A nanobody against a bacterial RapZ C-terminal domain

A glutamate on a helix stands out at this site, because the starting nanobody hydrogen-bonds to it through the backbone of its CDR3 loop. The target is a bacterial RapZ C-terminal domain-containing protein, possibly just one domain of it. The structures and outcomes described here are computational predictions, plausible but not measured in any experiment.

Target sequence: MNKQHPPFPVTLFSFGYKYGAPQDVNLLFDVRFLSNPFHVAELRSHNGTEAVISEFVLGNSDGKMFLEQLQHTVLYYIKRLQESGKESLRVGIGCTGGHHRSVAVTEALAKSITEQGTEVSHFHRDISKESH

Starting nanobody: QVQLVESGGGLVQAGGSLRLSCAASGILFIIAPLAWYRQDPGKQRALVARIGQDGDTIYDDSVKGRFTISRDNAKNTVHLQMNSLKPEDTAVYYCNALLVLQGKEYWGQGTQVTVSS

Structure prediction before any mutation:
């Protein structure tokens, strides 16, 4: 009998620090150290859901290392918070504007966690806001 | 329609030098690590050198100290300076771009390098 609802919602979301850091998260990751597409004219008009941005931000050795560590950390928290009777996990991932780096990381993390058999939802809080 | 176009191959005497160039489409040049591979007759393509968009380089041990990979951001080209060439460097040399997260590779048409004794 495999009828089991996960009683433990996992939510990942991106945000921009210029629009305020969230106060309703268990984990918060500042990814402003990653390669910044804003400084590259050809990339500026794209967002982090697009391959051209995710490859620029994460398709390098530092990005791959960061993603590997990030996914392991979040999966560990999921396990430990479930075991301790917590009701949910919310993870915020932030960059300056919330359009490029945080969006790319959130997308990649959601995909990675889902591929490992964990159900997760995600959204991008500030992706449609203008940066200025 | 991704474009990688090699040039600079040819015939050279052992001990000589060649400079290979690979022109990449602007977006591919910006987002992907670029590399040179070579293929000996009857063998699989083997990595010679790779340069990341951040400038980090990797070389096969057989070419380290003799070959140098570099980027020209003004022309969207990557170069392979090949010095102290040996007959065993004879191969078809291919430019390669890798979209790391997607696992998708792009290849040029190849350029022949022939090193005579």
């Amino acid at each position: 009998m495999n009828k089991q609802h996960p009683p433990f919602p996992v939510t990942l979301f991106s945000f921009g620090y210029k629009y305020g850091a969230p106060q309703d998260v268990n984990l918060l990751f500042d990814v402003r150290f990653l390669s910044n597409p804003f400084h590259v004219a050809e990339l500026r008009s794209h967002n982090g859901t697009e391959a051209v941005i995710s490859e620029f931000v994460l398709g390098n050795s530092d990005g791959k290392m960061f993603l590997e560590q990030l996914q392991h950390t979040v999966l560990y928290y999921i396990k430990r918070l479930q075991e301790s009777g917590k009701e949910s996990l919310r993870v915020g991932i932030g960059c300056t504007g919330g359009h490029h780096r945080s969006v790319a990381v959130t997308e990649a993390l959601a995909k990675s966690i889902t591929e490992q058999g964990t159900e997760v939802s995600h959204f991008h809080r500030d992706i449609s806001k203008e940066s200025h | 329609q991704v474009q990688l176009v090699e040039s600079g191959g040819g015939l050279v005497q052992a001990g000589g030098s060649l400079r290979l160039s690979c022109a990449a489409s602007g977006i591919l040049f910006i987002i992907a690590p670029l590399a040179w591979y070579r293929q000996d007759p009857g063998k699989q393509r083997a990595l010679v050198a790779r340069i990341g968009q951040d400038g980090d380089t990797i070389y096969d041990d057989s070419v380290k100290g003799r070959f140098t990979i570099s980027r020209d951001n003004a022309k969207n080209t990557v170069h392979l300076q090949m010095n102290s060439l040996k007959p065993e460097d004879t191969a078809v040399y291919y430019c390669n771009a890798l979209l790391v997260l997607q696992g998708k590779e792009y290849w040029g048409q190849g350029t022949q390098v022939t090193v005579s004794s």

Numbering is sequential along each chain and follows no antibody scheme. The glutamate is the target's Glu55, and the backbone bonds come from the binder's Val100, Leu101 and Gln102, with Leu99 packed alongside. From the binder's CDR1, Ile27 rests on the target's Val52, Ile31 on Val52 and Glu55, and Ile30 on Val40, Glu42, Leu43 and Phe56. All swaps are in the binder. Each design is made from and compared with the best so far, called the reference, which is initially the starting nanobody.

1. With Ala32Leu in CDR1 and Asp54Leu in CDR2, the design ranks lower than the reference. Position 32 has no lasting contact with the target as either residue. Asp54 has none either, and its replacement only grazes the target's Ser35. The added hydrophobic bulk seems to find little to cover, though the contacts do not explain the drop.

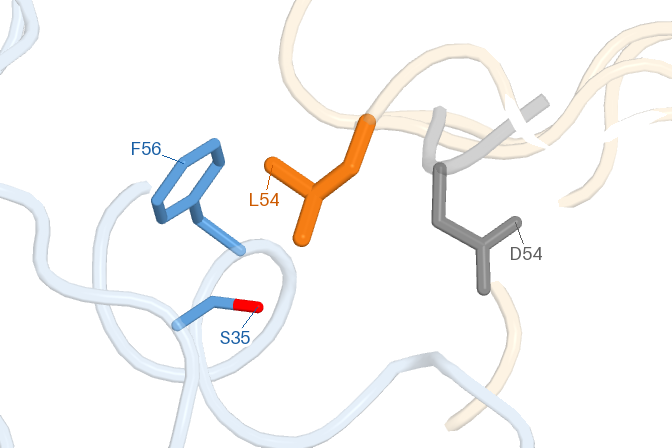
Asp54Leu near the target's Ser35 and Phe56, with the old side chain gray, the new one orange and target residues blue. Throughout, dashed lines are the polar contacts of just the one model drawn; the discussion ignores those that don't recur across predictions.

2. Leu28Pro in CDR1, paired with Asp54Leu, gives a far poorer predicted binder. Neither original residue is in regular contact with the target, yet the model can no longer place the nanobody reliably. Proline restricts the backbone and lacks an amide hydrogen, so it may distort the loop that presents the binder's Ile30 and Ile31.

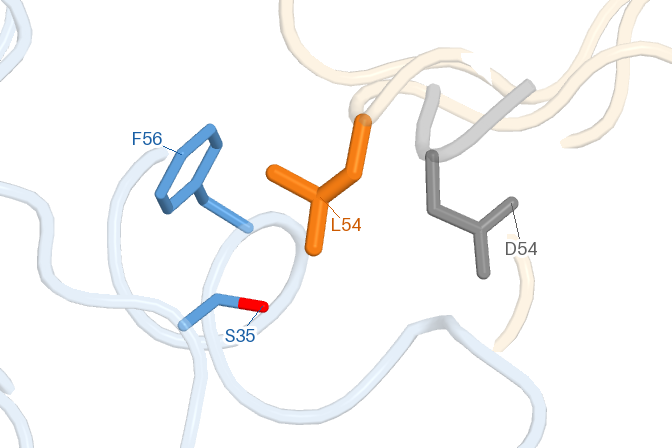
Asp54Leu with the target's Ser35 and Phe56.

3. Combining Leu28Pro with Val100Ser in CDR3 makes a design that underperforms badly in silico. In the reference, Val100 bonds through its backbone to the target's Glu55 and leans on Gly59 and Lys64. The variant has no trustworthy pose to compare. Suspicion falls on the proline, which it shares with design 2.

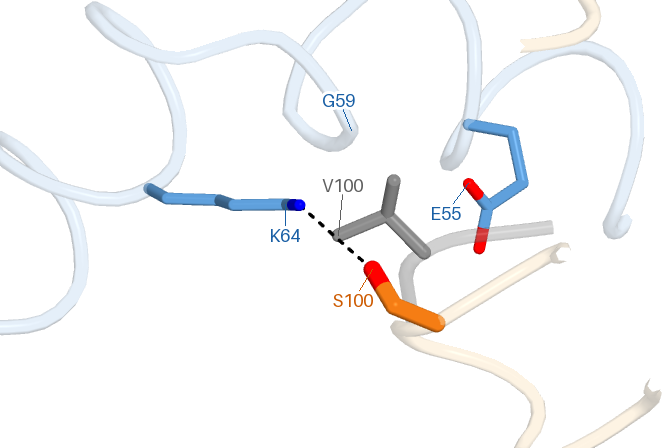
Val100Ser with the target's Glu55, Gly59 and Lys64.

4. Leu98Arg and Val100Ser, both in CDR3, leave the ranking about level, so the reference stays. Position 98 remains without a settled contact. Ser100 keeps the backbone bond to the target's Glu55 and trades packing on Gly59 for a hydrogen bond to Lys64, while the binder's Gln102 gains packing on Ala51 and Glu55. Serine is evidently tolerable here, which points further toward the proline in design 3.

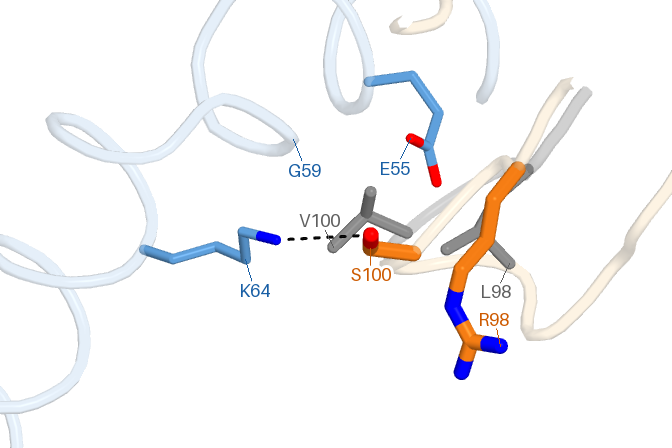
Val100Ser and Leu98Arg with the target's Glu55, Gly59 and Lys64.

5. The design carrying Leu28Pro and Gln102Asn is far inferior by the score. Gln102 bonds to the target's Glu55 through its backbone, which asparagine could in principle also do, but no dependable pose emerges. Every design with Pro28 has lost its pose, each with a different partner swap, so the proline is the likely cause.

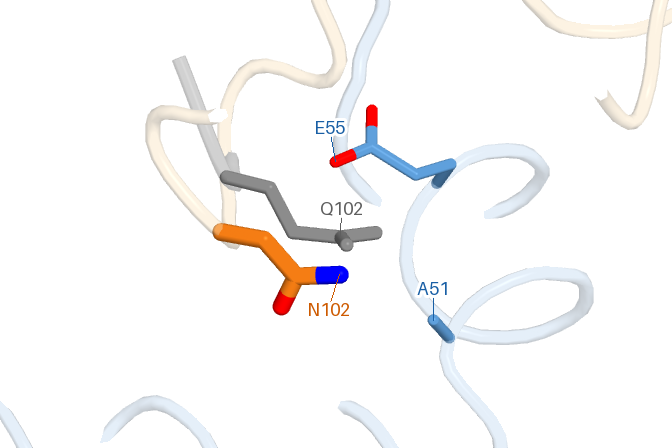
Gln102Asn with the target's Ala51 and Glu55.

6. Pro33Ser in CDR1 together with Leu98Arg outperforms the reference in silico. Pro33 only brushes the target's Gly59, and neither Ser33 nor Arg98 holds a contact, so the effect appears indirect. The binder's Leu28 now packs on the target's Glu42, Ile31 reaches Phe56, and Gln53 hydrogen-bonds to the backbone of Glu55. Meanwhile, the binder's Ile30 leaves Glu42 and Leu99 leaves Glu55. Removing a rigid proline may let the loops settle differently, although neither swap is tested alone. Both are carried forward in the new reference.

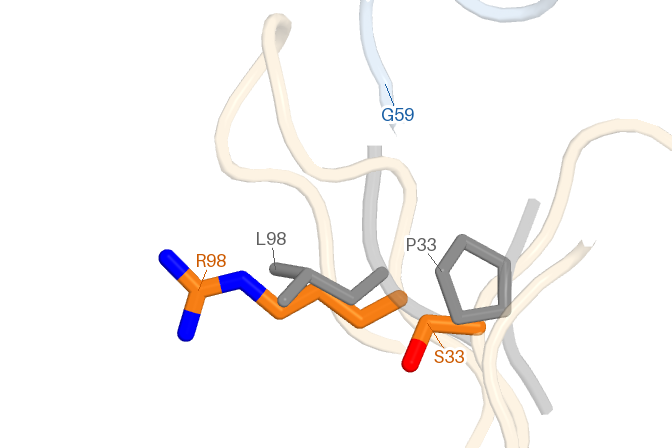
Pro33Ser and Leu98Arg with the target's Gly59.

7. Adding Asp54Leu and Val100Ser yields a far better predicted binder. In the reference, Asp54 packs on the target's Asn60 and hydrogen-bonds to Ser61, whereas Leu54 lies against Asn60 and Asp62. Removing a negative charge beside Asp62 plausibly relieves repulsion. Ser100 retains the backbone bond to Glu55 and sits against Gly59, where Val100 lay against Lys64. Elsewhere, the binder's Ile30 gains packing on the target's Phe56, Gln53 loses it, and the binder's Asp56 gives up its bond to Ser61.

Both swaps appeared earlier in designs that brought no gain, so their value may depend on each other or on the changes from design 6. They are kept, and this design becomes the reference.

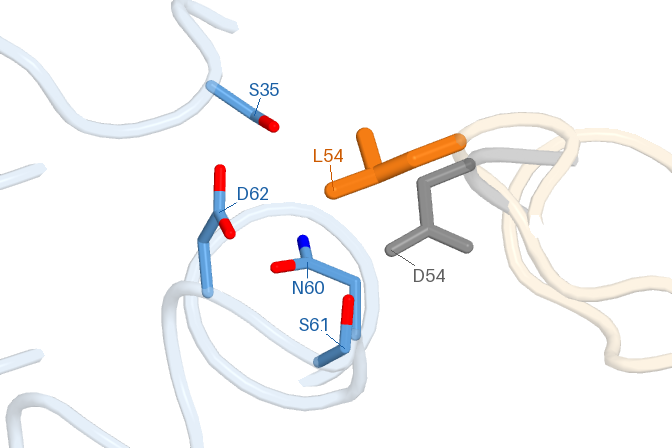
Asp54Leu with the target's Ser35, Asn60, Ser61 and Asp62.

8. Asp56Ile in CDR2 and Ser100Glu are together predicted to destabilize the complex severely. Asp56 hardly reaches the target's Ser61, while Ser100 bonds to Glu55 and fits against Gly59. The variant cannot be placed with confidence. A long, negative side chain near the target's own glutamate could be crowded and repelled, but the isoleucine may also contribute.

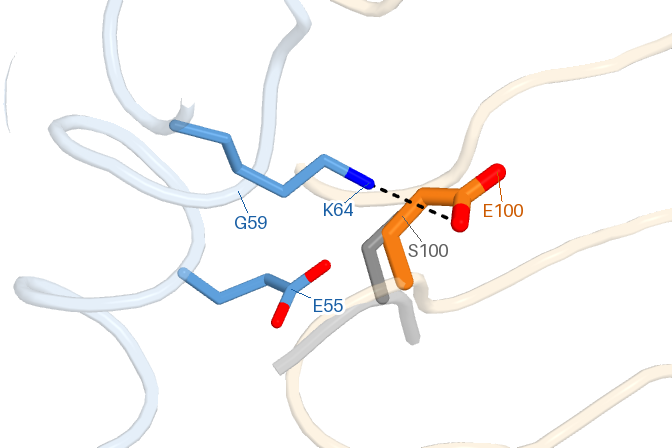
Ser100Glu with the target's Glu55, Gly59 and Lys64.

9. The pair Ile30Met and Leu101Gly ranks far lower, and the pose becomes uncertain. Ile30 covers the target's Val40 and Phe56, and Leu101 lies along the helix over Ser54, Glu55, Leu58 and Gly59. Glycine has no side chain to supply that packing and may also loosen the backbone that bonds to Glu55. This is the more obvious suspect, though flexible methionine could fit less well too.

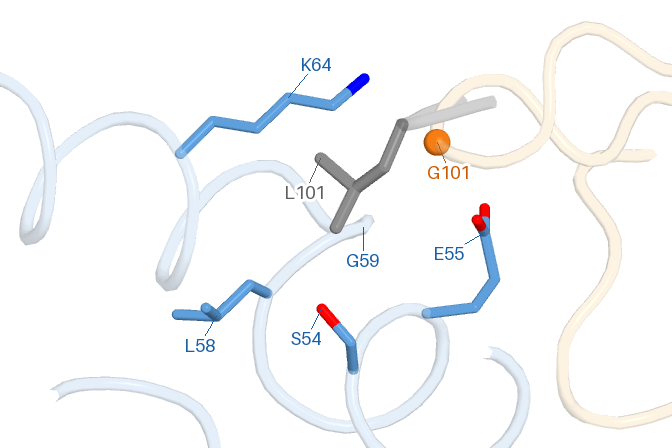
Leu101Gly with the target's Ser54, Glu55, Leu58, Gly59 and Lys64.

10. Leu28Phe with Ile30Val is much inferior by the score. Phe28 keeps the leucine's contacts with the target's Glu42 and Leu43 and adds Val52. The shorter Val30 stays on Val40 but exchanges Phe56 for Leu43. Packing also appears between the binder's Ile31, Leu54 and Leu99 and the target's Leu43, Ser35 and Glu55, respectively. However, the binder's Gln53 loses its hydrogen bonds to Asn60 and the Glu55 backbone, and Leu54 slips off Asn60. Reshaping CDR1 seems to shift CDR2, at a cost the new packing does not repay.

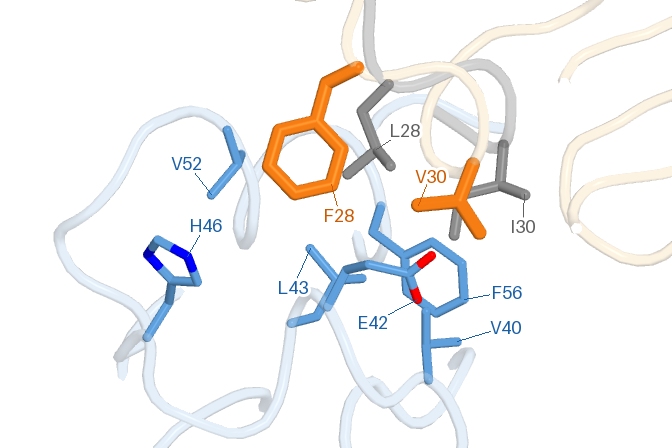
Leu28Phe and Ile30Val with the target's Val40, Glu42, Leu43, His46, Val52 and Phe56.

11. Swapping in Gln53Arg and Gln102Ser produces a much poorer predicted binder with no reliable pose. Gln53 hydrogen-bonds to the target's Asn60 and to the backbone of Glu55 and Gly59. Its amide can both donate and accept, whereas arginine's longer side chain only donates and may not fit. Ser102 could also forfeit the packing that Gln102 makes on Glu55, so either swap may be responsible.

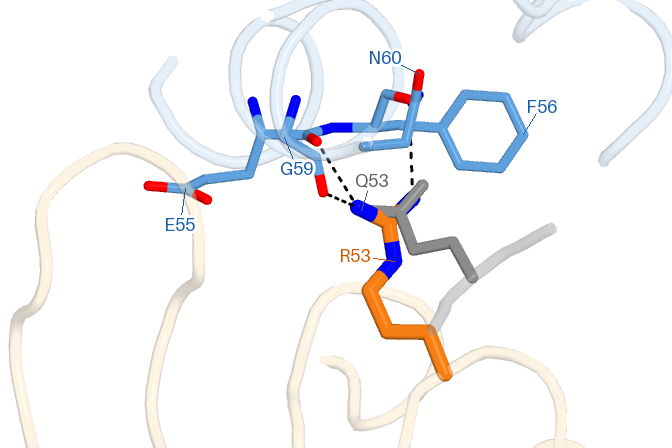
Gln53Arg with the target's Glu55, Phe56, Gly59 and Asn60.

12. With Ile31Ala and Asp56His, the design underperforms by a wide margin in silico, and its placement is unresolved. Ile31 spans the target's Val52, Glu55 and Phe56, a surface that alanine's lone methyl group probably cannot cover. The binder's Asp56 only skims Ser61, but harm from the histidine cannot be excluded.

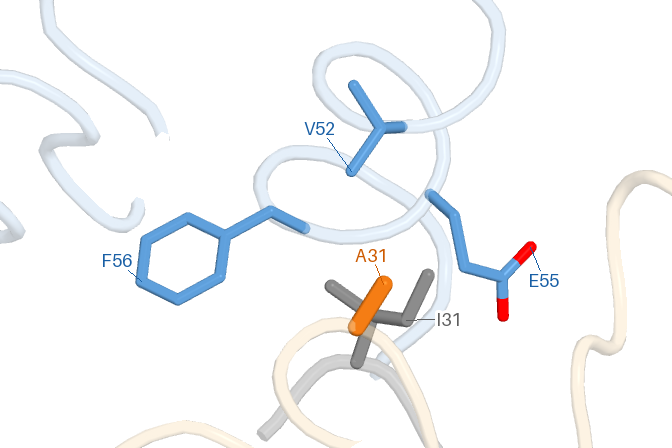
Ile31Ala with the target's Val52, Glu55 and Phe56.

13. Leu54Met plus Ser100Asn ranks lower than the reference. Met54 preserves the packing on the target's Asn60 and Asp62. Asn100 keeps the serine's contacts and adds a hydrogen bond to the backbone of Gly59. Yet the binder's Gln53 loses its bonds to Asn60 and the Glu55 backbone, as in design 10. A bond gained at one position may thus come at the expense of more useful ones nearby.

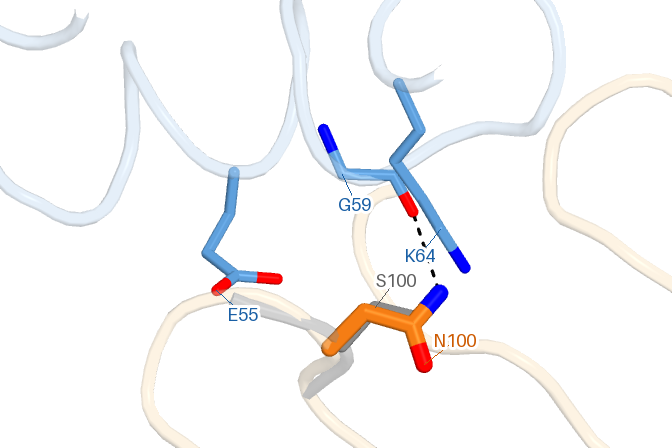
Ser100Asn with the target's Glu55, Gly59 and Lys64.

14. The CDR2 swaps Leu54Val and Asp56Thr are predicted to destabilize the complex greatly, leaving no credible pose. Leu54 rests on the target's Asn60 and Asp62, which valine may be too short to reach, while Asp56 is marginal to the interface. Both new residues branch close to the backbone and might strain the loop.

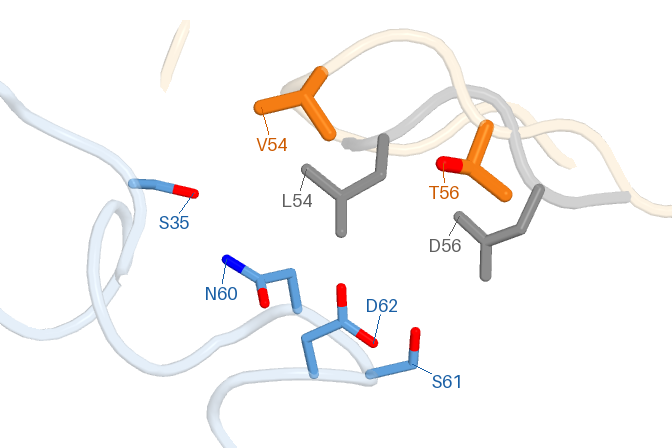
Leu54Val and Asp56Thr with the target's Ser35, Asn60, Ser61 and Asp62.

15. A design with Ile30Trp and Leu54Val ranks far below the reference and has no well-defined pose. Tryptophan may be too bulky for the place Ile30 occupies against the target's Val40 and Phe56. However, Val54 is shared with design 14 and could account for the decline by weakening the packing on Asn60 and Asp62.

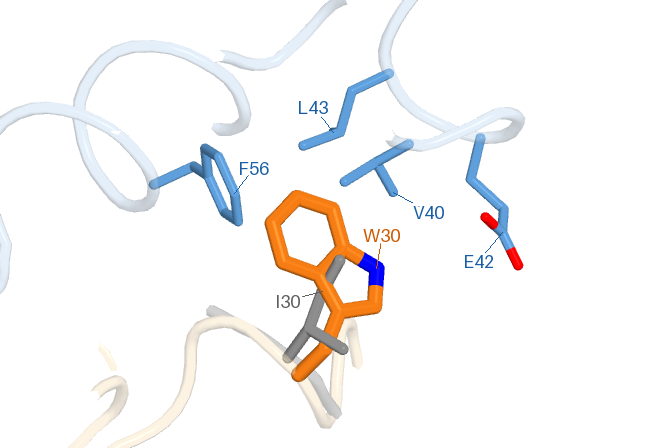
Ile30Trp, laid onto the earlier design's pose, with the target's Val40, Glu42, Leu43 and Phe56.

16. Leu54Phe alongside Ser100Gly is a far poorer predicted binder, which the model cannot position convincingly. A rigid aromatic ring may not fit where Leu54 meets the target's Asn60 and Asp62. Glycine could lose the serine's packing on Gly59 and slacken the backbone bonded to Glu55. The two effects cannot be separated.

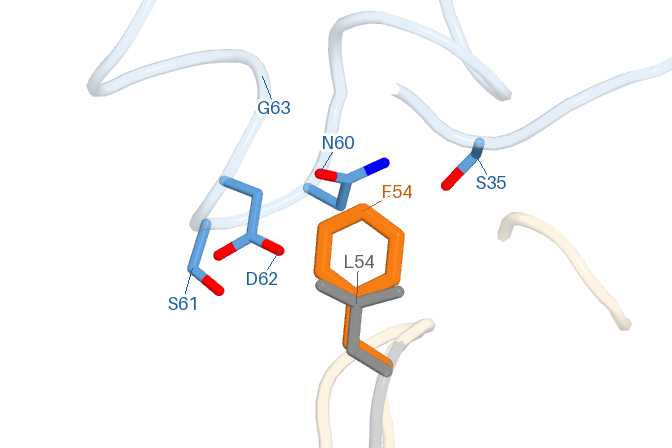
Leu54Phe, laid onto the earlier design's pose, with the target's Ser35, Asn60, Ser61, Asp62 and Gly63.

The best overall is design 7, which carries Pro33Ser, Asp54Leu, Leu98Arg and Val100Ser. It ranks far higher than the starting nanobody, and its interface is predicted with confidence.

Final nanobody: QVQLVESGGGLVQAGGSLRLSCAASGILFIIASLAWYRQDPGKQRALVARIGQLGDTIYDDSVKGRFTISRDNAKNTVHLQMNSLKPEDTAVYYCNARLSLQGKEYWGQGTQVTVSS

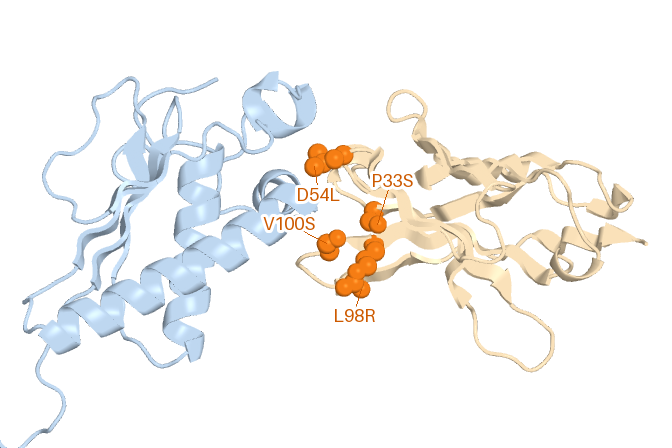
The whole final complex, with the target pale blue, the binder pale orange and the side chains that differ from the start as orange spheres.

For this target, the predictions favor a binder that holds Glu55 with backbone hydrogen bonds from positions 100 to 102, with a small serine at 100, a leucine at 101 lying along the helix, and a glutamine at 102 packed on the glutamate. In CDR1 they favor medium-sized aliphatic side chains: Leu28 on the target's Glu42 and Leu43, Ile30 on Val40 and Phe56, and Ile31 on Val52, Glu55 and Phe56. In CDR2 they favor Gln53, whose amide bonds to the target's Asn60 and nearby backbone, and an uncharged leucine at 54 against Asn60 and Asp62. The binder's Ser33 and Arg98 accompany this arrangement without steady contacts of their own.

The clearest thing to avoid is proline at binder position 28. Less firmly, since the swaps always come in pairs, the predictions disfavor stripping the side chain at 31 or 101, resizing it at 30 or 54, placing glutamate or glycine at 100, and any change that costs Gln53 its hydrogen bonds.